# Fitting an antibody to a YdhG-like domain

This site asks a binder to do two things at once: cover leucine, valine, methionine and aromatic side chains, and satisfy the charges and backbone groups scattered among them. Burying the first kind pays, while burying the second without a partner costs. The target was a bacterial YdhG-like domain-containing protein, and the binder an antibody Fv. All structures and binding outcomes here were predicted by computer, and none was measured.

Target sequence: MERAVREYLADLPSPQKEICRKVRKIILDALPGTAEEFKLGVPWYDGRFYIVGLKDHVNVGFCIDGLTRKELAEFEGKGRLMRHIKIHALREIDHDKLVKLVQ

Starting design: VH: QVQLQQSGAELVRPGTSVKISCKASGYTLTGYYIGWVKQRPGHGLEWIGDISMGNGKTNYNEKFKGKATLTADTSSSTAYMQLSSLTSEDSAVYFCATVENGLGYWGQGTTLTVSS VL: DIQMTQSSSSFSVSLGDRTTITCKASEDIDDDYAWFQQKPGNAPRLLISGNVGRQTGVPSRFSGSGSGKDYTLSITSLQTEDVATYYCQQYLNTPITFGGGTKLEIK

In silico complex, binder last:
Amino acid sequence: MERAVREYLADLPSPQKEICRKVRKIILDALPGTAEEFKLGVPWYDGRFYIVGLKDHVNVGFCIDGLTRKELAEFEGKGRLMRHIKIHALREIDHDKLVKLVQ
Amino acid sequence: QVQLQQSGAELVRPGTSVKISCKASGYTLTGYYIGWVKQRPGHGLEWIGDISMGNGKTNYNEKFKGKATLTADTSSSTAYMQLSSLTSEDSAVYFCATVENGLGYWGQGTTLTVSS
Amino acid sequence: DIQMTQSSSSFSVSLGDRTTITCKASEDIDDDYAWFQQKPGNAPRLLISGNVGRQTGVPSRFSGSGSGKDYTLSITSLQTEDVATYYCQQYLNTPITFGGGTKLEIK
């Protein structure tokens, strides 16, 4: 784990801290060898995903370039390059959906 | 650290073309976009377009179609913007920037002066 | 095209005071906004993105808020280094567009 990522996660308030740590573990387990970088203030994975703790939720951001209309239906937001899913509590984490989306 | 290094200032005559480069370093991730922005005094910031460093896909502001041509060399992590048929209206500072959600990291800017 | 309007082109603020800079979009941009700071001779610097929050190295006295068409950048406890021009941006649709800028000065 890069030092900047470790410090970022440690400084998050609960429940964002626990949510981000669990999402991070799911991503890393699903994509062994994934490059983890701290850029633009948040952890990024393979340059395609990011995790951010916000005031009342966590966003998991996704690069949507090359996705079909069916695949885009899984995301929130209306951005042309990046979209996201929102997670407000640990119980909202859908392991299988996250694994599917990082593919 | 992510760094965008742009080519140096240009002084050119009207009617010519110029090509500005933007080299990304410290960016080990794939499939990113580089955008280009024009800034003139009194005109604020104008988005020209962006280009995928992964597949070369371009998006242009309609205002700049025919004026700007965006290309990329993925092997050197360098994006290029060519400006054609230059007039005094093209005199400006031009920035490149990474594009994720909106614009992220910015290059230092390239000053273009079109003078007769 | 989505137009971004910053209602004030400039204003003066006392050190240590709180100030807000507003930006209005011509249509709902679904929190796809950003705020940039630019000092003379420099490139713009990303301060806040609506989907990501405050960027690394940006002091906590900067915050962004808003929804729909109306967005604000708040600066509490104004410092001398905050003297700059501030731009909003929407990134919902192309062309990406910016507000006209708001120049912040010290009284």

Residues are numbered sequentially along each chain, not by an antibody scheme. Each design was built on and compared with the incumbent, the best design up to that point.

## The heavy-chain loops and their neighbours

Heavy-chain L29F and Y33E, placed in the starting design, shifted predicted binding unfavorably. L29 had rested against target K39, D46 and G47, and Y33 against target L81. The new complex could not be modelled reliably, but a charge beside that leucine was a plausible liability.

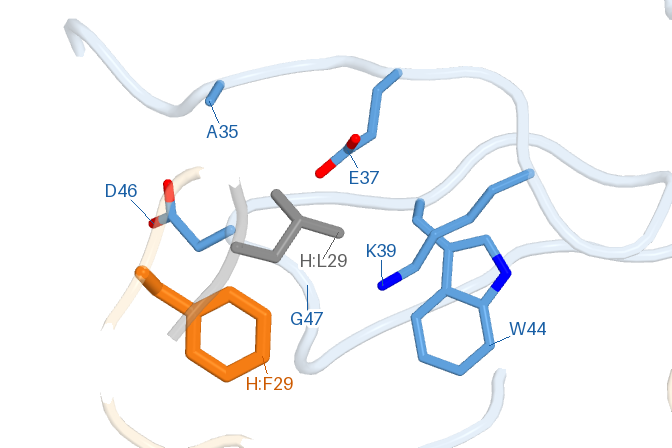
Heavy-chain L29F near target K39, D46 and G47, with the old side chain gray, the new one orange and target residues blue. Each close-up shows one of several predicted models, with close polar atoms joined by dashes; the text goes by what most predictions agree on, which may be fewer bonds.

Heavy-chain D50I with Y105F was a predicted downgrade. D50 had formed a salt bridge with target R80, while Y105 lay against target L40 and hydrogen-bonded to its backbone. No dependable structure emerged, though neither new side chain could supply those polar bonds.

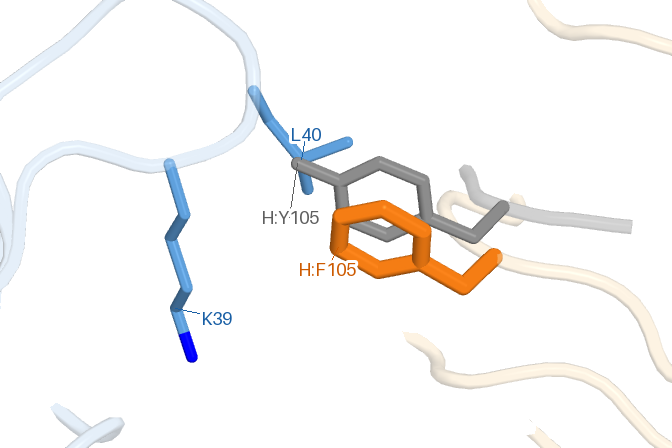
Heavy-chain Y105F beside target K39 and L40.

Given heavy-chain D50W and light-chain Q55W, the binder was expected to bind worse. One tryptophan removed the charge paired with target R80, and the other added bulk where Q55 met target L40. Their placement was uncertain, so crowding was only a possibility.

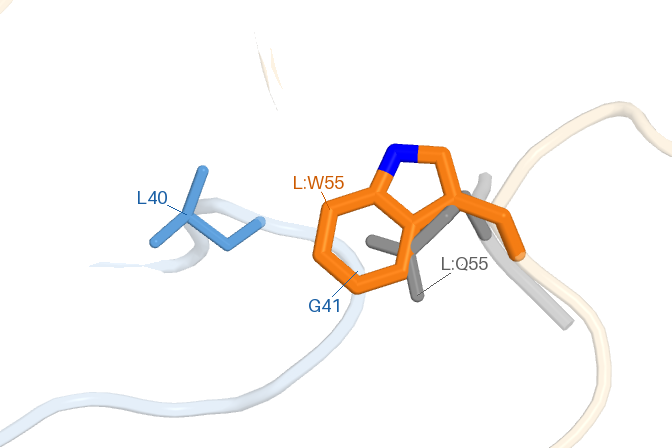
Light-chain Q55W beside target L40 and G41.

Heavy-chain E100F and light-chain I96E moved computed binding in the wrong direction. E100 had leaned on target L40 and W44, and I96 had grazed target R80. A ring near tryptophan and an acid near arginine sound complementary, but the model found no convincing arrangement.

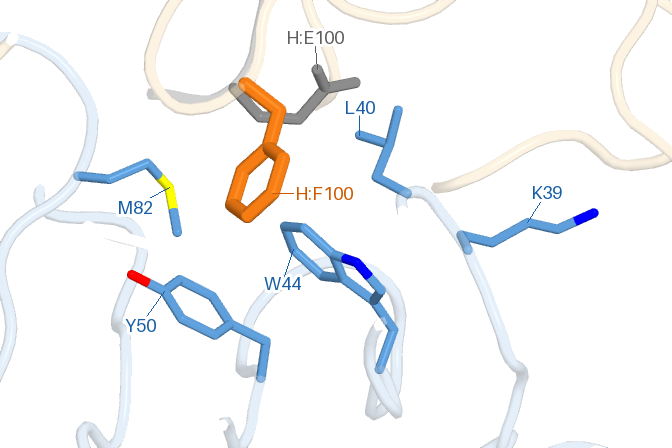
Heavy-chain E100F among target L40, W44, Y50 and M82.

## The target stretch from E37 to G41

Heavy-chain Y27P with light-chain Q55K counted as a downgrade in the prediction. Y27 had contacted target K39, and Q55 target L40. Proline may have distorted CDR-H1, or lysine may have suited the leucine poorly; the model was too uncertain to say.

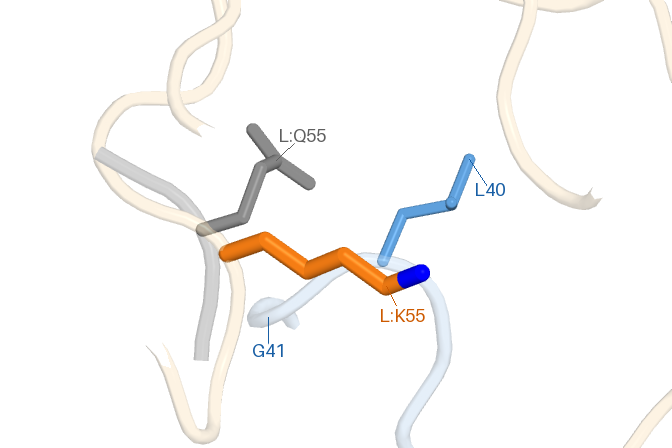
Light-chain Q55K next to target L40 and G41.

With heavy-chain T28Y and Y105H, the binder was predicted to hold the target less well. T28 had hydrogen-bonded to target E37, and Y105 to the backbone of target L40. Both newcomers can form hydrogen bonds, but at different reaches, and neither could be placed with confidence.

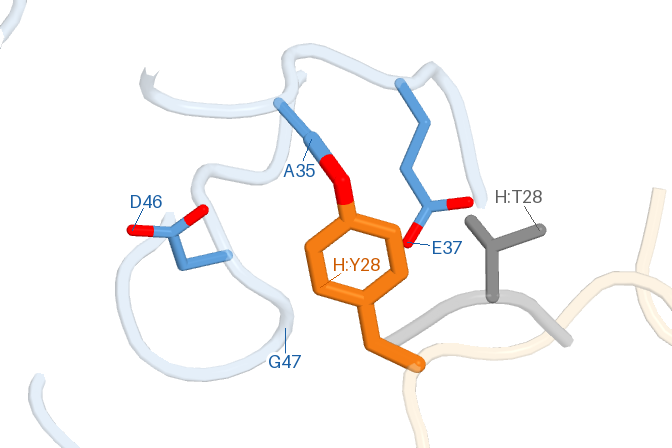
Heavy-chain T28Y near target A35, E37, D46 and G47.

Heavy-chain Y105R and light-chain I96E shifted modelled binding unfavorably. The pair put one charge where tyrosine had covered target L40 and another at the fringe of target R80, yielding no trustworthy complex. Phenylalanine, histidine and arginine at heavy-chain 105 had all fared worse, suggesting that tyrosine's ring and hydroxyl both mattered, although each came with a second replacement.

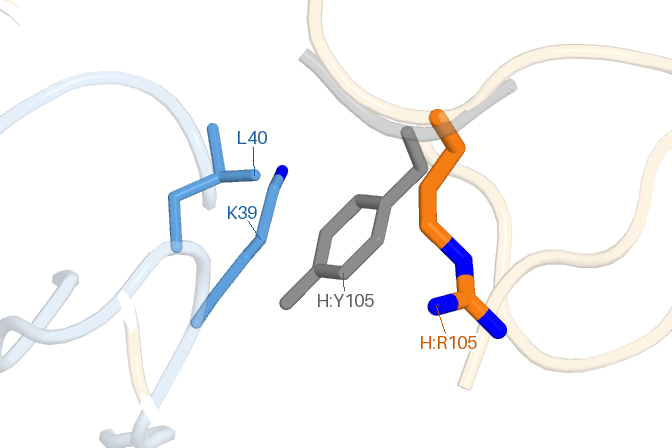
Heavy-chain Y105R beside target K39 and L40.

## The target loop from G77 to L81

Heavy-chain Y33F with light-chain L92D amounted to a predicted step down. Y33 had touched target L81, and L92 target K78. Phenylalanine kept the ring and aspartate offered the lysine an opposite charge, but the binding geometry was unresolved and the loss unexplained.

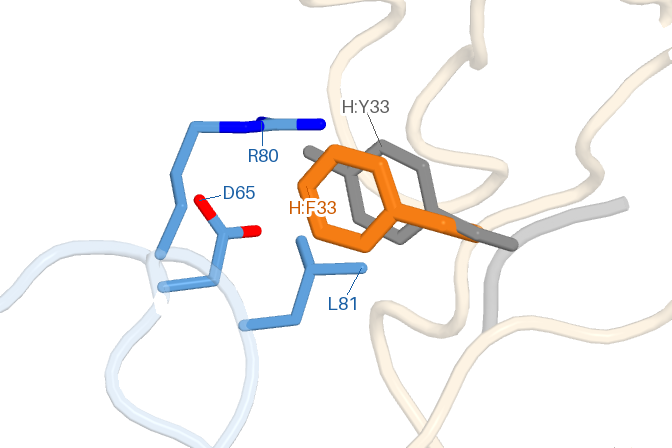
Heavy-chain Y33F near target D65, R80 and L81.

Given heavy-chain Y33L and light-chain D30K, the binder was expected to bind more weakly. The first removed the ring beside target L81, and the second reversed a charge that had brushed target G77 and K78. Repulsion between lysines was conceivable, with no reliable structure to confirm it.

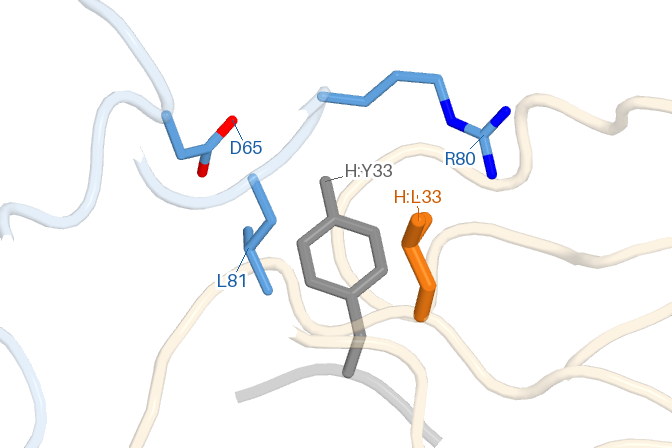
Heavy-chain Y33L near target D65, R80 and L81.

Heavy-chain D50E and K57A left predicted binding about where it was. D50 had paired with target R80, while K57 only skimmed target D65. The new contacts were uncertain, but glutamate kept the charge that isoleucine and tryptophan had lost, hinting that an acid belonged here. The starting design remained the incumbent.

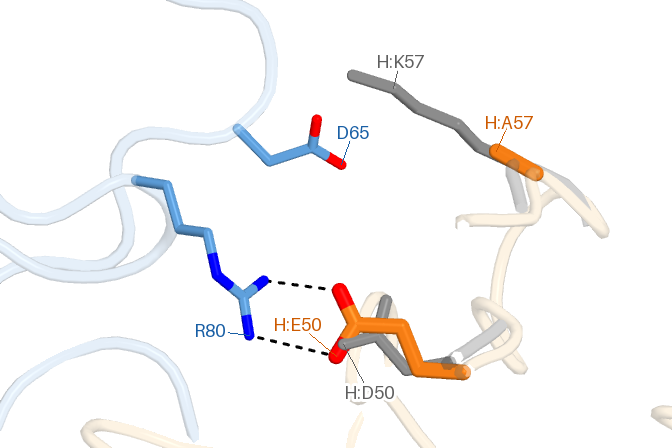
Heavy-chain D50E and K57A with target D65 and R80.

## The light-chain loops

Light-chain Q55N with T94I was a predicted upgrade. N55 still met target L40, and I94 still lay against target R80, perhaps covering the arginine's hydrocarbon stem better. Heavy-chain Y33 gained a hydrogen bond to target D65, while light-chain T56 lost contact with target F38. Neither replacement could be credited alone, and both entered the new incumbent.

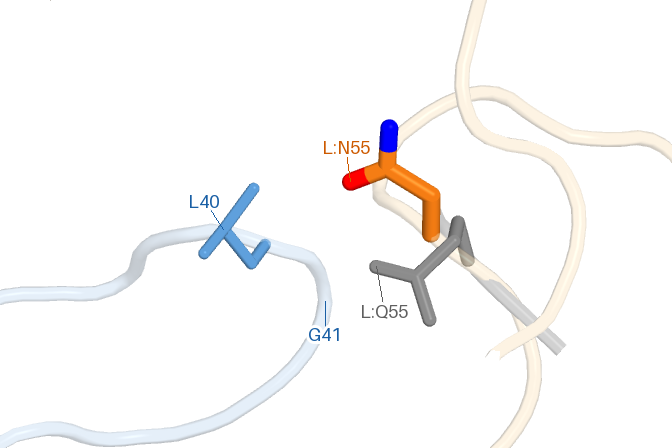
Light-chain Q55N beside target L40 and G41.

Given light-chain V52L and L92Q, the binder was expected to bind better. The valine had touched target V42 and Y50; the longer leucine reached target L40 and Y50, plausibly filling that nonpolar patch more fully. Q92 kept the contact with target K78 while offering a polar tip. Although light-chain N51 lost its backbone hydrogen bond to target N59, this design became the incumbent.

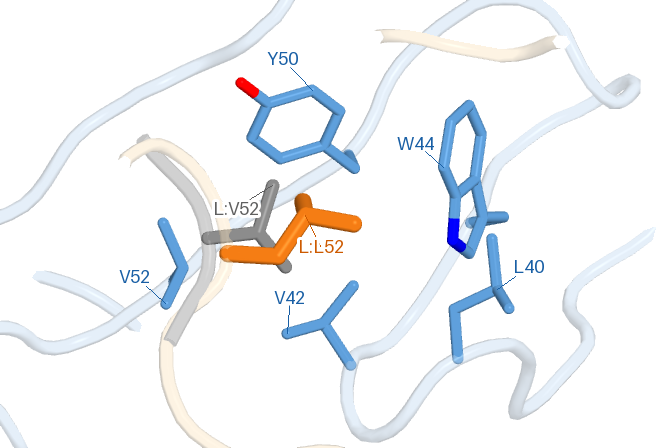
Light-chain V52L among target L40, V42, W44 and Y50.

Heavy-chain Y27H and light-chain L52D shifted predicted binding sharply for the worse. Y27 had by then only a marginal contact with target K39, whereas L52 sat against target L40 and Y50. No credible complex was obtained, but a charge in that nonpolar patch was the likelier cause.

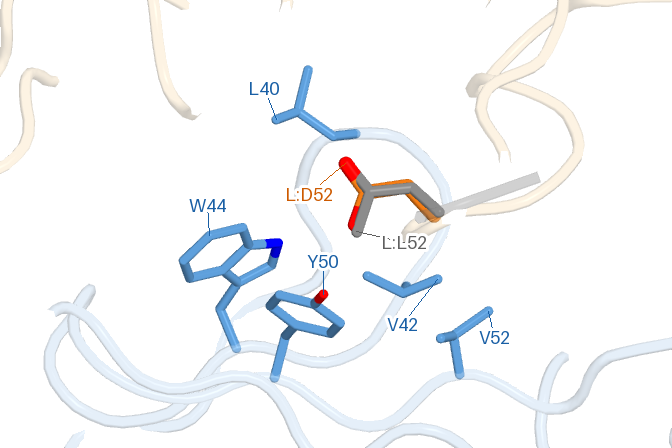
Light-chain L52D among target L40, V42, W44 and Y50.

Heavy-chain Y33L with light-chain L52T was a computed downgrade. L33 still touched target L81, but the shorter T52 kept target Y50 and lost L40. Heavy-chain V99 and N101 also came away from target L81 and M82, respectively. Hydrogen bonds returned from heavy-chain N101 to target Y50 and from light-chain N51 to target N59, apparently without making up for the lost packing.

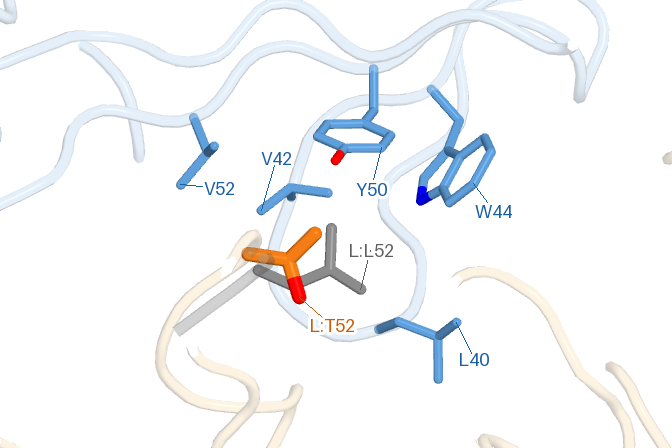
Light-chain L52T among target L40, V42, W44 and Y50.

## CDR-H3 and the loops around it

With heavy-chain E100Q and N101I, the binder was predicted to bind better. E100 had touched target L40 and W44; Q100 kept W44 and hydrogen-bonded to the backbone of target G47, plausibly because an amide can donate a hydrogen bond where a carboxylate cannot. I101 met target M82 as asparagine had, now with matching nonpolar chemistry. Light-chain L52 also reached target V42, and light-chain Q92 formed a backbone-to-backbone hydrogen bond with target R80. Both replacements were carried forward.

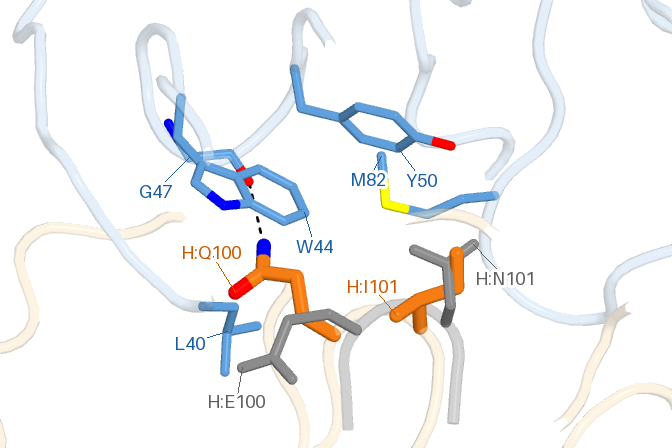
Heavy-chain E100Q and N101I with target W44, G47, Y50 and M82.

Heavy-chain L29F and V99A, placed in the incumbent, left modelled binding essentially unchanged. F29 added target R48 to the existing G47 contact, while A99 only grazed target R80 and L81, where valine had sat snugly against L81. Heavy-chain Q100 reached target M82 and I101 reached target Y50, but light-chain T56 lost target F38. Gains and losses may have cancelled, and the incumbent stayed.

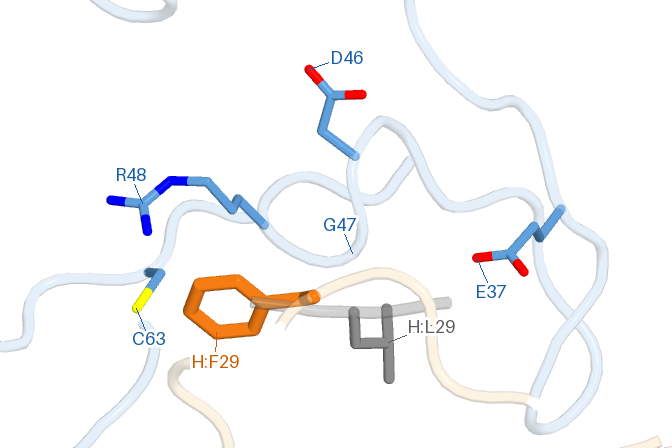
Heavy-chain L29F near target D46, G47 and R48.

Light-chain L52N with T56S was a large predicted downgrade. Of leucine's partners, target L40, V42 and Y50, asparagine kept only Y50. S56 still touched target F38 but lacked threonine's hydrogen bond to the backbone of target G41. Light-chain N55 picked up a bond to that backbone and heavy-chain I101 reached target W44, while light-chain Q92 lost its bond to target R80. Uncovering the nonpolar patch probably contributed, as with the other polar residues at light-chain 52.

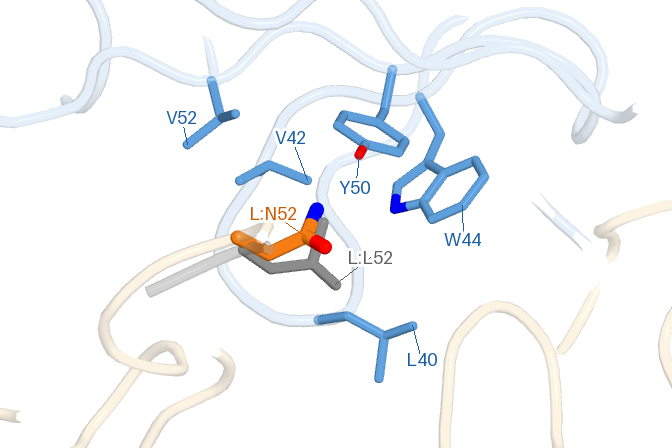
Light-chain L52N among target L40, V42, W44 and Y50.

## What this target wants

The best design carried heavy-chain E100Q and N101I with light-chain V52L, Q55N, L92Q and T94I. It was predicted to bind far better than the start, with moderate confidence in its modelled interface.

Best design: VH: QVQLQQSGAELVRPGTSVKISCKASGYTLTGYYIGWVKQRPGHGLEWIGDISMGNGKTNYNEKFKGKATLTADTSSSTAYMQLSSLTSEDSAVYFCATVQIGLGYWGQGTTLTVSS VL: DIQMTQSSSSFSVSLGDRTTITCKASEDIDDDYAWFQQKPGNAPRLLISGNLGRNTGVPSRFSGSGSGKDYTLSITSLQTEDVATYYCQQYQNIPITFGGGTKLEIK

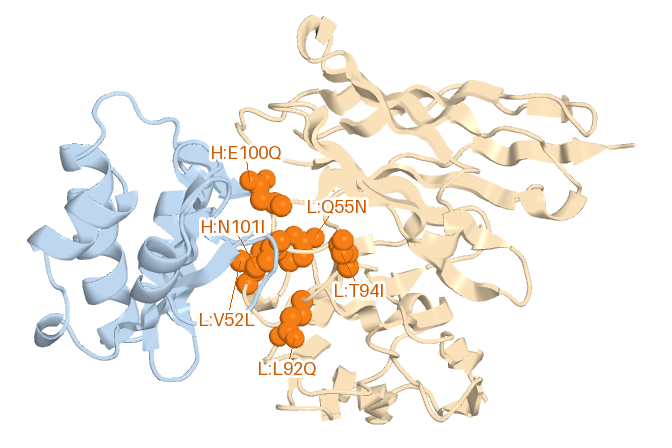
The whole complex, with the target pale blue, the binder pale orange and side chains that differ from the start as orange spheres.

Because replacements came in pairs, the preferences at single positions remain inferences. The predictions favored nonpolar cover for the target's nonpolar residues: leucine at light-chain 52 against L40, V42 and Y50, isoleucine at heavy-chain 101 against M82, and tyrosine at heavy-chain 33 against L81.

They also favored well-placed hydrogen bonds. Heavy-chain Y105 and Q100 and light-chain T56 bonded to the target backbone at L40, G47 and G41, respectively, and heavy-chain T28 to target E37. A small amide suited light-chain 55. Around target K78 and R80, the preferred set was an acid at heavy-chain 50, glutamine at light-chain 92 and isoleucine at light-chain 94.

The predictions argued against polar or charged residues at light-chain 52, bulky or charged ones at light-chain 55, and giving up either heavy-chain tyrosine at 33 and 105 or the acid at heavy-chain 50. Designs that added an acid merely near a target lysine or arginine were predicted to bind worse.